Biochemist: The target is bacterial aspartyl-tRNA amidotransferase: MDTKTQLNNAMKDALRAKDKVAKRTLMMVRSAIQQAEKDRREELDETAVLAILQKEVKSRKETIAEAKKAGRDDLIADTEAEIAVLKSYLPEAMSAEDLRALAEEVIAEMGANSLADMGKVMKALIPRVAGGAPGGEISKVVRELLQS

The starting nanobody, numbered sequentially along its chain, is: EVQLVESGGGVVQPGGSLRLSCAASGFTFSSYDMYWYRQAAGIERELIASISSDGITLYVDSVKGRFTISRDNSENTMYLQMNSLRAEDTGLYYCAKGNFDEPLNPNWPIEDFFVWGQGTLVTVSS

Predicted starting complex, target first:
């Protein structure tokens, strides 16, 4: 079952269970998916849906960082609960070692050896990571490996 | 809305220097890796330099030692200092932001993995 279908089913379940945190979180994800599909005039594939989930986690981590500066423990707790919901639809986070090994494999397969190859490597690597890391982490590893 | 505006292009003689600027708005500039591309007539855009959010720079061999990429996160601006310019450096120079955090379709052309400015023209001629 693809992630988009899982999210739609989870939204229905959250409404029936009256789970306010899951409902709010899943409504925001569904809205983000719907807006992206409208803007593109096409359905999102699995890679793009996972990227939206990663983006929503990143946004909430930024909120937590600001809430810590302001001493807002209530906001931190609420936002961590939302992250937990989002992460339940993401694959287990890829270790730094595994991400690097996969990036090395893709770079070798493509014969990439310079910064000029960055875009080709990212295009091939992102779907293979399959939501196991945010795009910014992936690009950082690739840039490090293309450094010689 | 993400906007990237390049400036500083012009006409110079071989051996001359130019400094390009890229003014960025509509995103948290300090959180993103930034890129310079160039495009000569009849050729696809080529990536020539990048600078990470924490300031680590990378260059292609053809510009190493002659070009310096830098950023000023307080001014939301990236720079490219170009020294010892050659005729083959002639082209349209683009500032680019990586879109790798966005919901990308892996079947899209590589150009859709970046947000682009309009470009600034550099002409190196004797």
């Amino acid at each position: 079952m693809d992630t988009k279908t899982q999210l739609n089913n989870a939204m229905k379940d959250a409404l029936r269970a009256k789970d306010k945190v899951a409902k709010r979180t899943l409504m925001m994800v569904r809205s983000a998916i719907q807006q992206a599909e409208k803007d593109r005039r096409e359905e999102l594939d699995e890679t793009a849906v996972l990227a939206i989930l990663q983006k929503e986690v990143k946004s909430r981590k930024e909120t937590i960082a600001e809430a810590k500066k302001a001493g807002r423990d209530d906001l931190i707790a609420d936002t961590e609960a939302e992250i937990a919901v989002l992460k339940s639809y993401l694959p287990e986070a890829m270790s730094a070692e595994d991400l690097r090994a996969l990036a090395e494999e893709v770079i070798a397969e493509m014969g990439a050896n310079s910064l000029a190859d960055m875009g080709k490597v990212m295009k091939a690597l992102i779907p293979r990571v399959a939501g196991g890391a945010p795009g910014g982490e992936i690009s950082k590893v690739v840039r490090e490996l293309l450094q010689s | 809305e993400v906007q990237l505006v390049e400036s500083g292009g012009g006409v110079v003689q071989p051996g001359g220097s130019l400094r390009l600027s890229c003014a960025a708005s509509g995103f948290t500039f300090s959180s993103y890796d930034m890129y310079w591309y160039r495009q000569a007539a009849g050729i696809e855009r080529e990536l020539i330099a990048s600078i990470s959010s924490d300031g680590i720079t990378l260059y292609v061999d053809s510009v190493k030692g002659r070009f310096t990429i830098s950023r000023d996160n307080s001014e939301n601006t990236m720079y490219l200092q170009m020294n010892s310019l050659r005729a083959e450096d002639t082209g349209l120079y683009y500032c680019a932001k990586g879109n790798f955090d966005e919901p990308l379709n892996p079947n899209w052309p590589i150009e859709d993995f970046f947000v682009w400015g309009q470009g600034t023209l550099v002409t190196v001629s004797s």

Structural biologist: Every structure and binding effect here is computed rather than measured.

Biochemist: In the binder's CDR3, Ile110 rests against target Gly119 and Lys120. Following I110V, how does binding compare with the start?

Structural biologist: It is predicted to be far better, so this variant becomes the incumbent. Valine touches the same residues with one carbon fewer. It may fit more easily against that helix, though the contacts don't explain so large a gain.

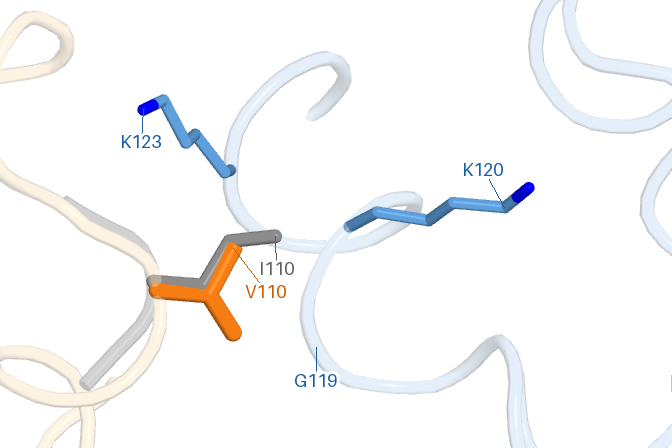
I110V beside target Gly119, Lys120 and Lys123, with the old side chain gray, the new one orange and target residues blue. Throughout, dashed lines are the polar contacts of just the one model drawn; the description keeps to bonds found in a majority of the models.

Biochemist: Binder Phe113, also in CDR3, lies against target Lys123. Would F113L mature affinity?

Structural biologist: No, it erodes predicted affinity. Leucine reaches target Gly119, Met122 and Lys123, but binder Pro106 leaves target Pro127. The ring may help position the loop.

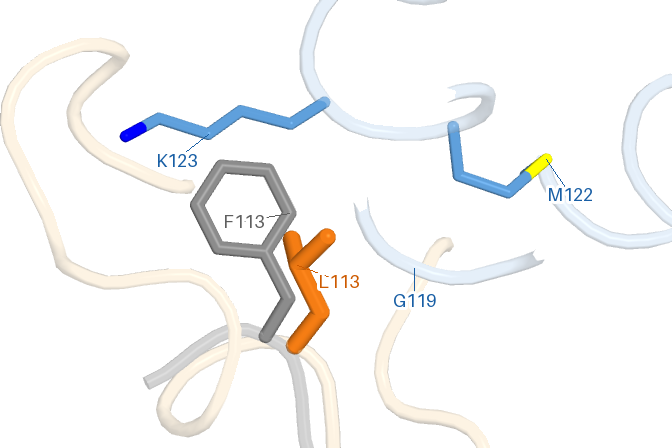
F113L with target Gly119, Met122 and Lys123.

Biochemist: Leu58 in CDR2 touches target Leu115 and Gln147. Is the L58I variant going to bind worse?

Structural biologist: Yes, worse, by prediction. Isoleucine keeps both partners and adds target Arg143, while binder Ser50 loses target Leu115. Branching nearer the backbone may disturb neighboring packing.

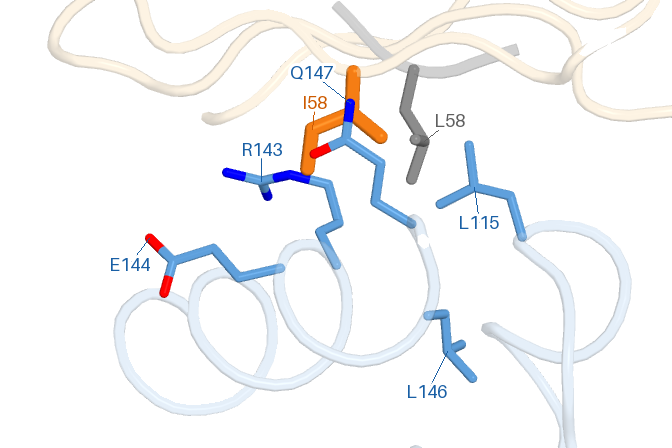
L58I with target Leu115, Arg143, Glu144, Leu146 and Gln147.

Biochemist: Phe114 in CDR3 sits on target Gly119. Which direction does binding move with F114L?

Structural biologist: Sharply downward, as modelled. The variant cannot be placed reliably, so its contacts are unknown. Glycine leaves the helix backbone exposed, and a broad ring may cover it better.

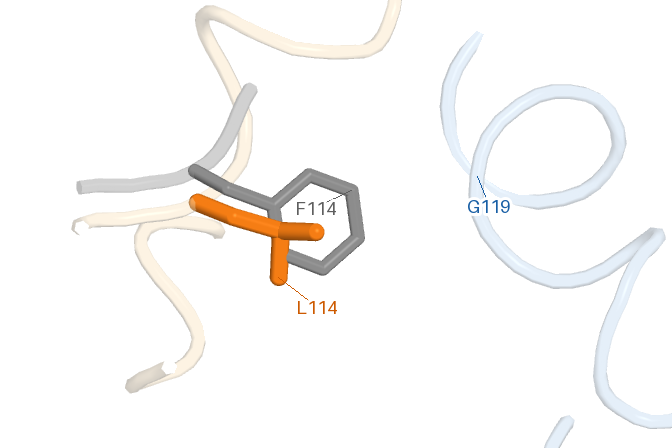
F114L with target Gly119.

Biochemist: Asn107 in CDR3 only grazes target Lys123. Does N107E enhance affinity over the incumbent?

Structural biologist: No, predicted affinity is diminished. Glutamate stays peripheral, forming no salt bridge with that lysine. Binder Tyr35 gains contact with target Met118, and binder Asp54 pairs with target Lys140, so the contacts leave the decline unexplained.

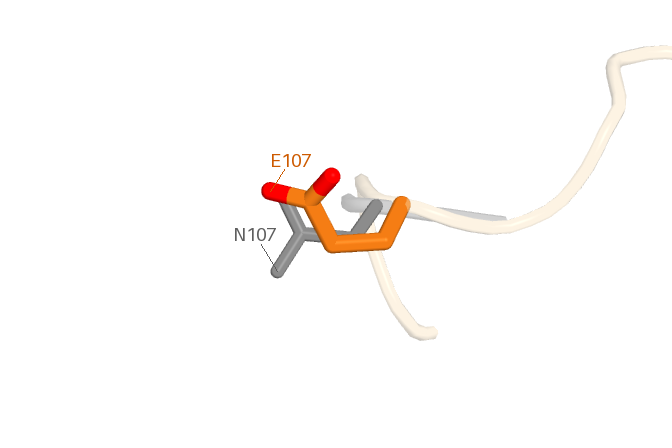
N107E, with no target residue near enough to draw.

Biochemist: Nearby, binder Pro109 also just brushes target Lys123. How does P109S compare with the incumbent?

Structural biologist: It is expected to bind far worse. Serine makes equally little contact, but binder Asp33 loses its hydrogen bond to target Ser139, and binder Ser50 and Pro106 leave target Leu115 and Pro127, respectively. Proline's rigidity probably shapes the loop.

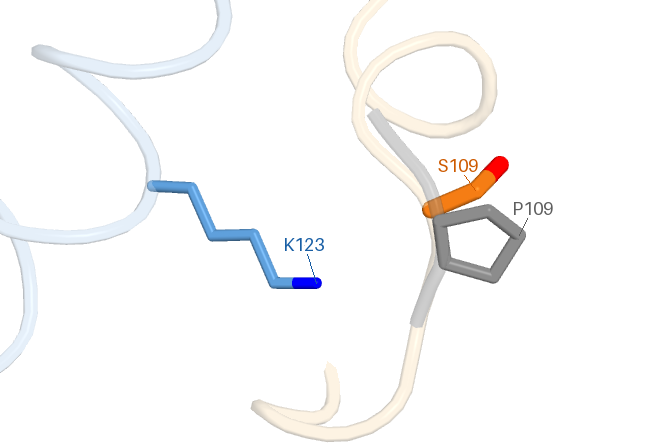
P109S with target Lys123.

Biochemist: Ser31 in CDR1 hydrogen-bonds to target Glu62. Would S31G count as affinity-maturing?

Structural biologist: No, computed affinity falls. Glycine loses that bond and only skims target Lys58. The missing hydroxyl is the likely cost, perhaps along with added flexibility.

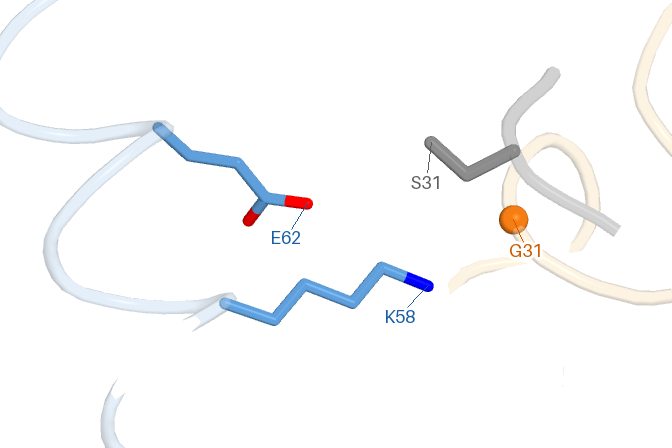
S31G with target Lys58 and Glu62.

Biochemist: Pro106 in CDR3 leans on target Pro127. Will P106S bind worse?

Structural biologist: No, it is predicted to bind far better, and joins I110V in the incumbent. Serine still touches target Pro127 and hydrogen-bonds to Asp45, in a target loop, through both backbone and side chain. Proline has neither an amide hydrogen nor a hydroxyl to offer. These bonds plausibly outweigh the one lost between binder Asp33 and target Ser139.

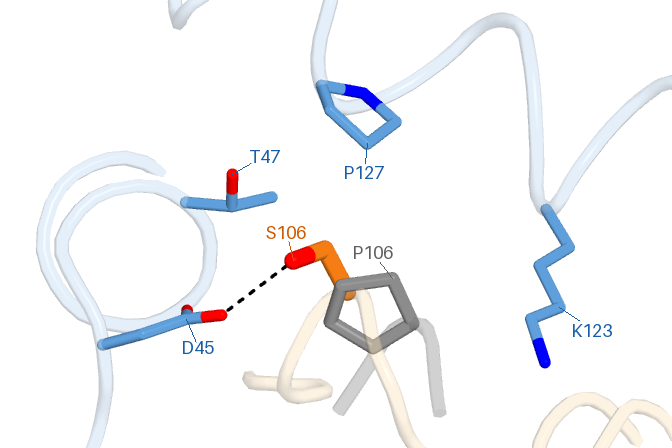
P106S with target Asp45, Thr47, Lys123 and Pro127.

Biochemist: With binder Ser106 now bonded to target Asp45, which way does S106L move binding?

Structural biologist: Steeply downward in the prediction. Leucine touches target Thr47 and Pro127, but the bonds to Asp45 disappear, and binder Val60 leaves target Ala116. Since serine beats both proline and leucine, hydrogen bonding seems to matter more here than nonpolar bulk.

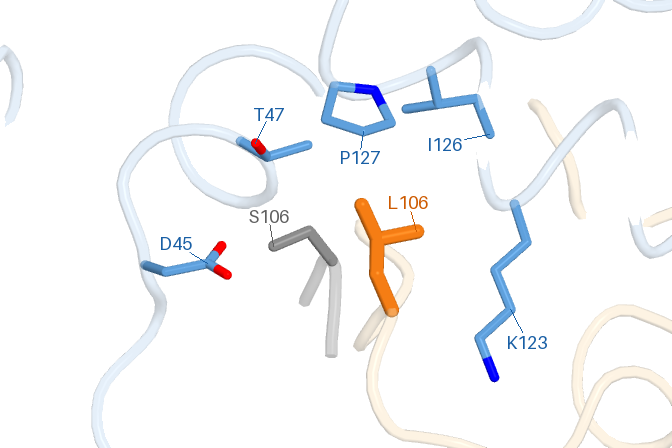
S106L with target Asp45, Thr47, Lys123, Ile126 and Pro127.

Biochemist: Tyr35 in CDR1 lightly contacts target Met118 and Arg143. Does Y35R show enhanced affinity?

Structural biologist: No, modelled affinity is greatly diminished, and no dependable binding arrangement emerges. A positive charge near target Arg143 could be repelled, or the ring may support the binder's own structure.

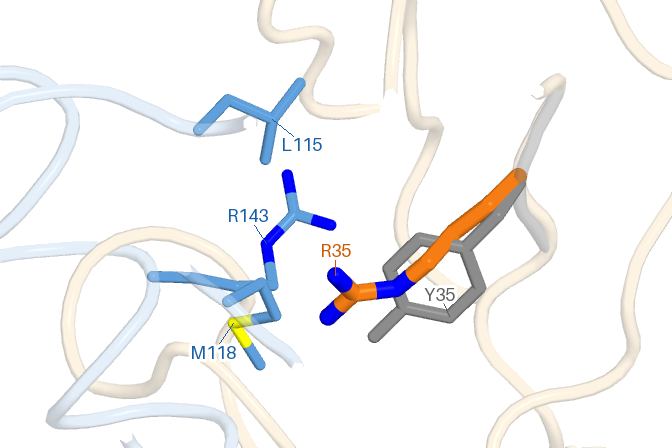
Y35R laid onto the earlier design's pose, with target Leu115, Met118 and Arg143.

Biochemist: In this incumbent, binder Phe113 touches target Lys123 and Ile126. How does binding compare after F113L here?

Structural biologist: It is again predicted to be worse. Leucine contacts target Met122 and Lys123, and the backbone of binder Ser106 gains a bond to that lysine. However, binder Phe100 loses target Ile126, and binder Val110 loses target Lys120. In both backgrounds, the ring appears to support other CDR3 contacts.

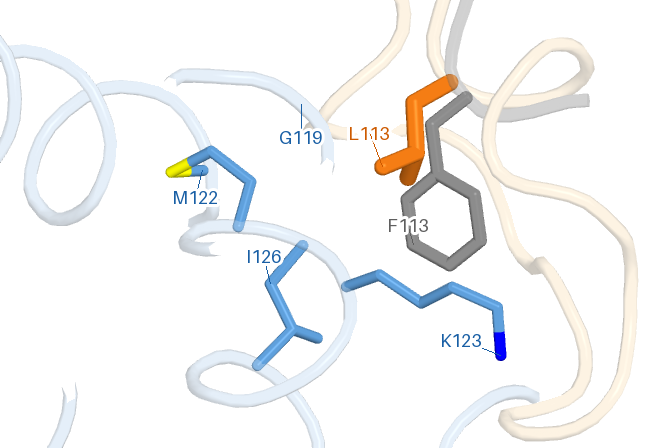
F113L with target Gly119, Met122, Lys123 and Ile126.

Biochemist: Trp108 in CDR3 lies against target Arg40 and Glu42, hydrogen-bonding to the latter and, through its backbone, to target Lys123. Would W108D mature affinity?

Structural biologist: No, it severely erodes computed affinity. Aspartate keeps the backbone bond and forms a salt bridge with target Arg40, but binder Asp112 loses its own bridge to that arginine. The new charge also sits near target Glu42. Repulsion and lost ring packing probably both contribute.

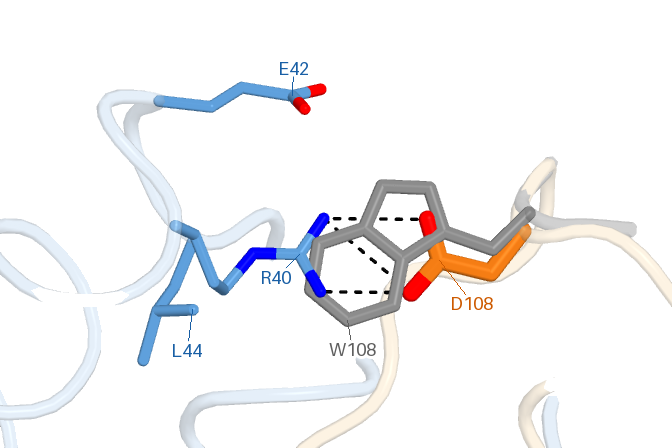
W108D with target Arg40, Glu42 and Leu44.

Biochemist: Binder Asp112 makes that bridge to target Arg40 from CDR3. Is D112Q going to bind worse?

Structural biologist: Yes, it is expected to. Glutamine finds no lasting partner. The backbone of binder Pro103 gains a hydrogen bond to target Arg40, apparently too little to replace the charge pair.

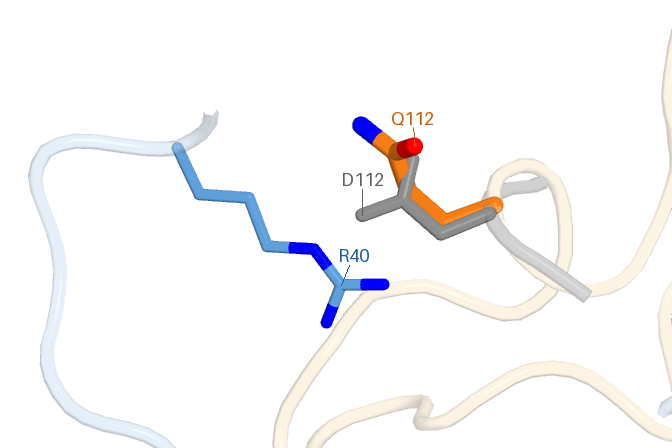
D112Q with target Arg40.

Biochemist: Asp101 in CDR3 forms a salt bridge with target Lys58 and hydrogen-bonds to the backbone of target Gly135 and Gly136. Where does binding go with D101T?

Structural biologist: Far downward, according to the prediction. Threonine loses all of these and merely grazes target Ala51. The glycines lie at the start of a helix, where free backbone amides likely favor a carboxylate.

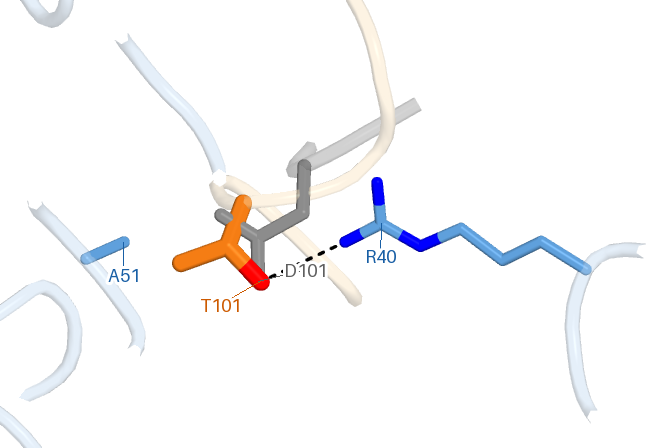
D101T, with the old binder laid onto the new pose, beside target Arg40 and Ala51.

Biochemist: Does D101V, replacing that same aspartate, enhance affinity over the incumbent?

Structural biologist: No, predicted affinity is much diminished, and the binder's placement is uncertain. Valine's side chain offers neither charge nor hydrogen bonds. Both replacements suggest that the carboxylate anchors this loop.

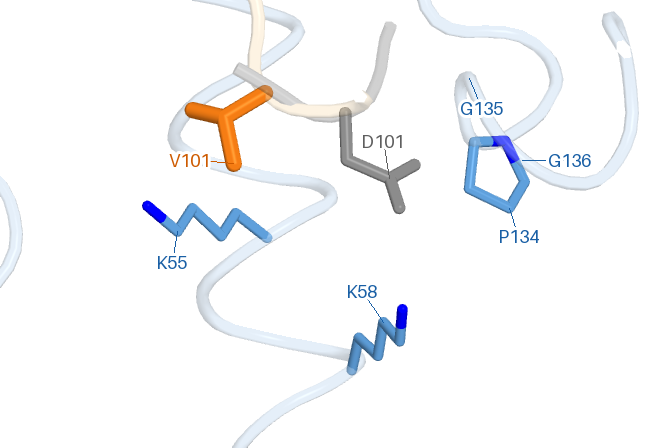
D101V laid onto the earlier design's pose, with target Lys55, Lys58, Pro134, Gly135 and Gly136.

Biochemist: Ser52 in CDR2 hardly reaches target Arg143. Following S52T, how does the binder compare?

Structural biologist: It binds worse, as modelled. Threonine settles against that arginine, but binder Leu58 loses it, and binder Phe100 loses target Ile126. The added methyl may displace better packing.

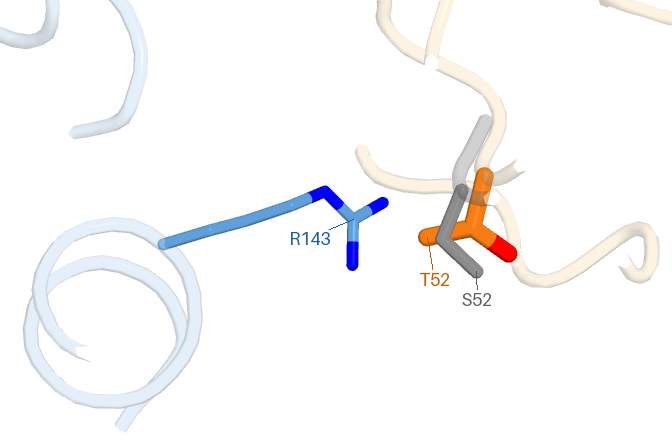
S52T with target Arg143.

Biochemist: Leu104 in CDR3 makes glancing contact with target Asp45, Thr47 and Ala48. Does L104Y show enhanced affinity?

Structural biologist: No, computed affinity is diminished. Tyrosine lies against target Lys123 instead, and binder Trp108 and Phe113 gain target Leu44 and Met122, respectively. Yet binder Phe100, Ser106 and Val110 lose their respective contacts with target Ile126, Pro127 and Lys120. The larger ring probably rearranges the loop.

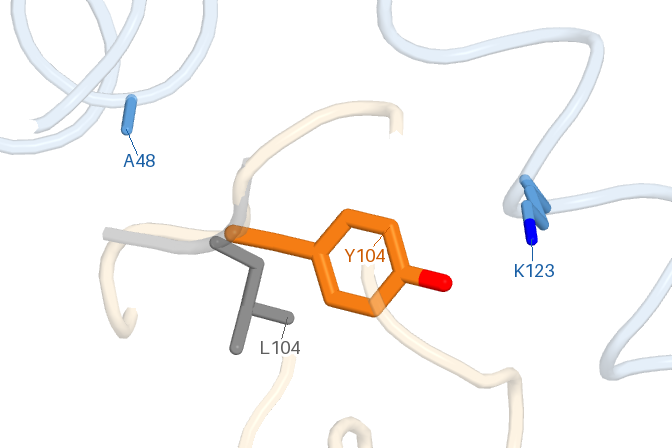
L104Y with target Ala48 and Lys123.

Biochemist: Which design comes out best overall?

Structural biologist: The one carrying I110V and P106S, predicted to bind far better than the start, with a confidently modelled interface: EVQLVESGGGVVQPGGSLRLSCAASGFTFSSYDMYWYRQAAGIERELIASISSDGITLYVDSVKGRFTISRDNSENTMYLQMNSLRAEDTGLYYCAKGNFDEPLNSNWPVEDFFVWGQGTLVTVSS

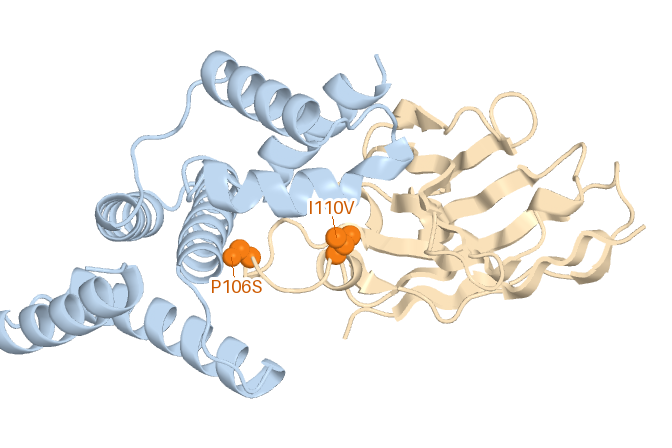
The whole final complex, target pale blue and binder pale orange, with the side chains changed by I110V and P106S as orange spheres.

Biochemist: What does this target want from a binder?

Structural biologist: The predictions favor an interface carried mainly by CDR3. Against the target helix spanning Leu115 to Pro127, they prefer compact valine at binder position 110 and aromatic rings at 113 and 114. Binder Phe100 also lies there, though no variant tests it. From CDR2, Leu58 covers target Leu115, Arg143 and Gln147.

The polar sites favor matched partners: binder Asp101 for target Lys58 and the glycine backbones, binder Asp112 for target Arg40, and small hydroxyl side chains at binder positions 106 and 31 for target Asp45 and Glu62. Binder Trp108 supplies a broad ring and a hydrogen bond beside target Glu42.

The predictions disfavor removing those carboxylates, adding acids at binder positions 107 or 108, and enlarging binder Ser52 or Leu104. They also favor keeping binder Pro109 and Tyr35, little as these touch the target. An edit that gains a contact locally often loses others elsewhere, so judge it across the whole interface.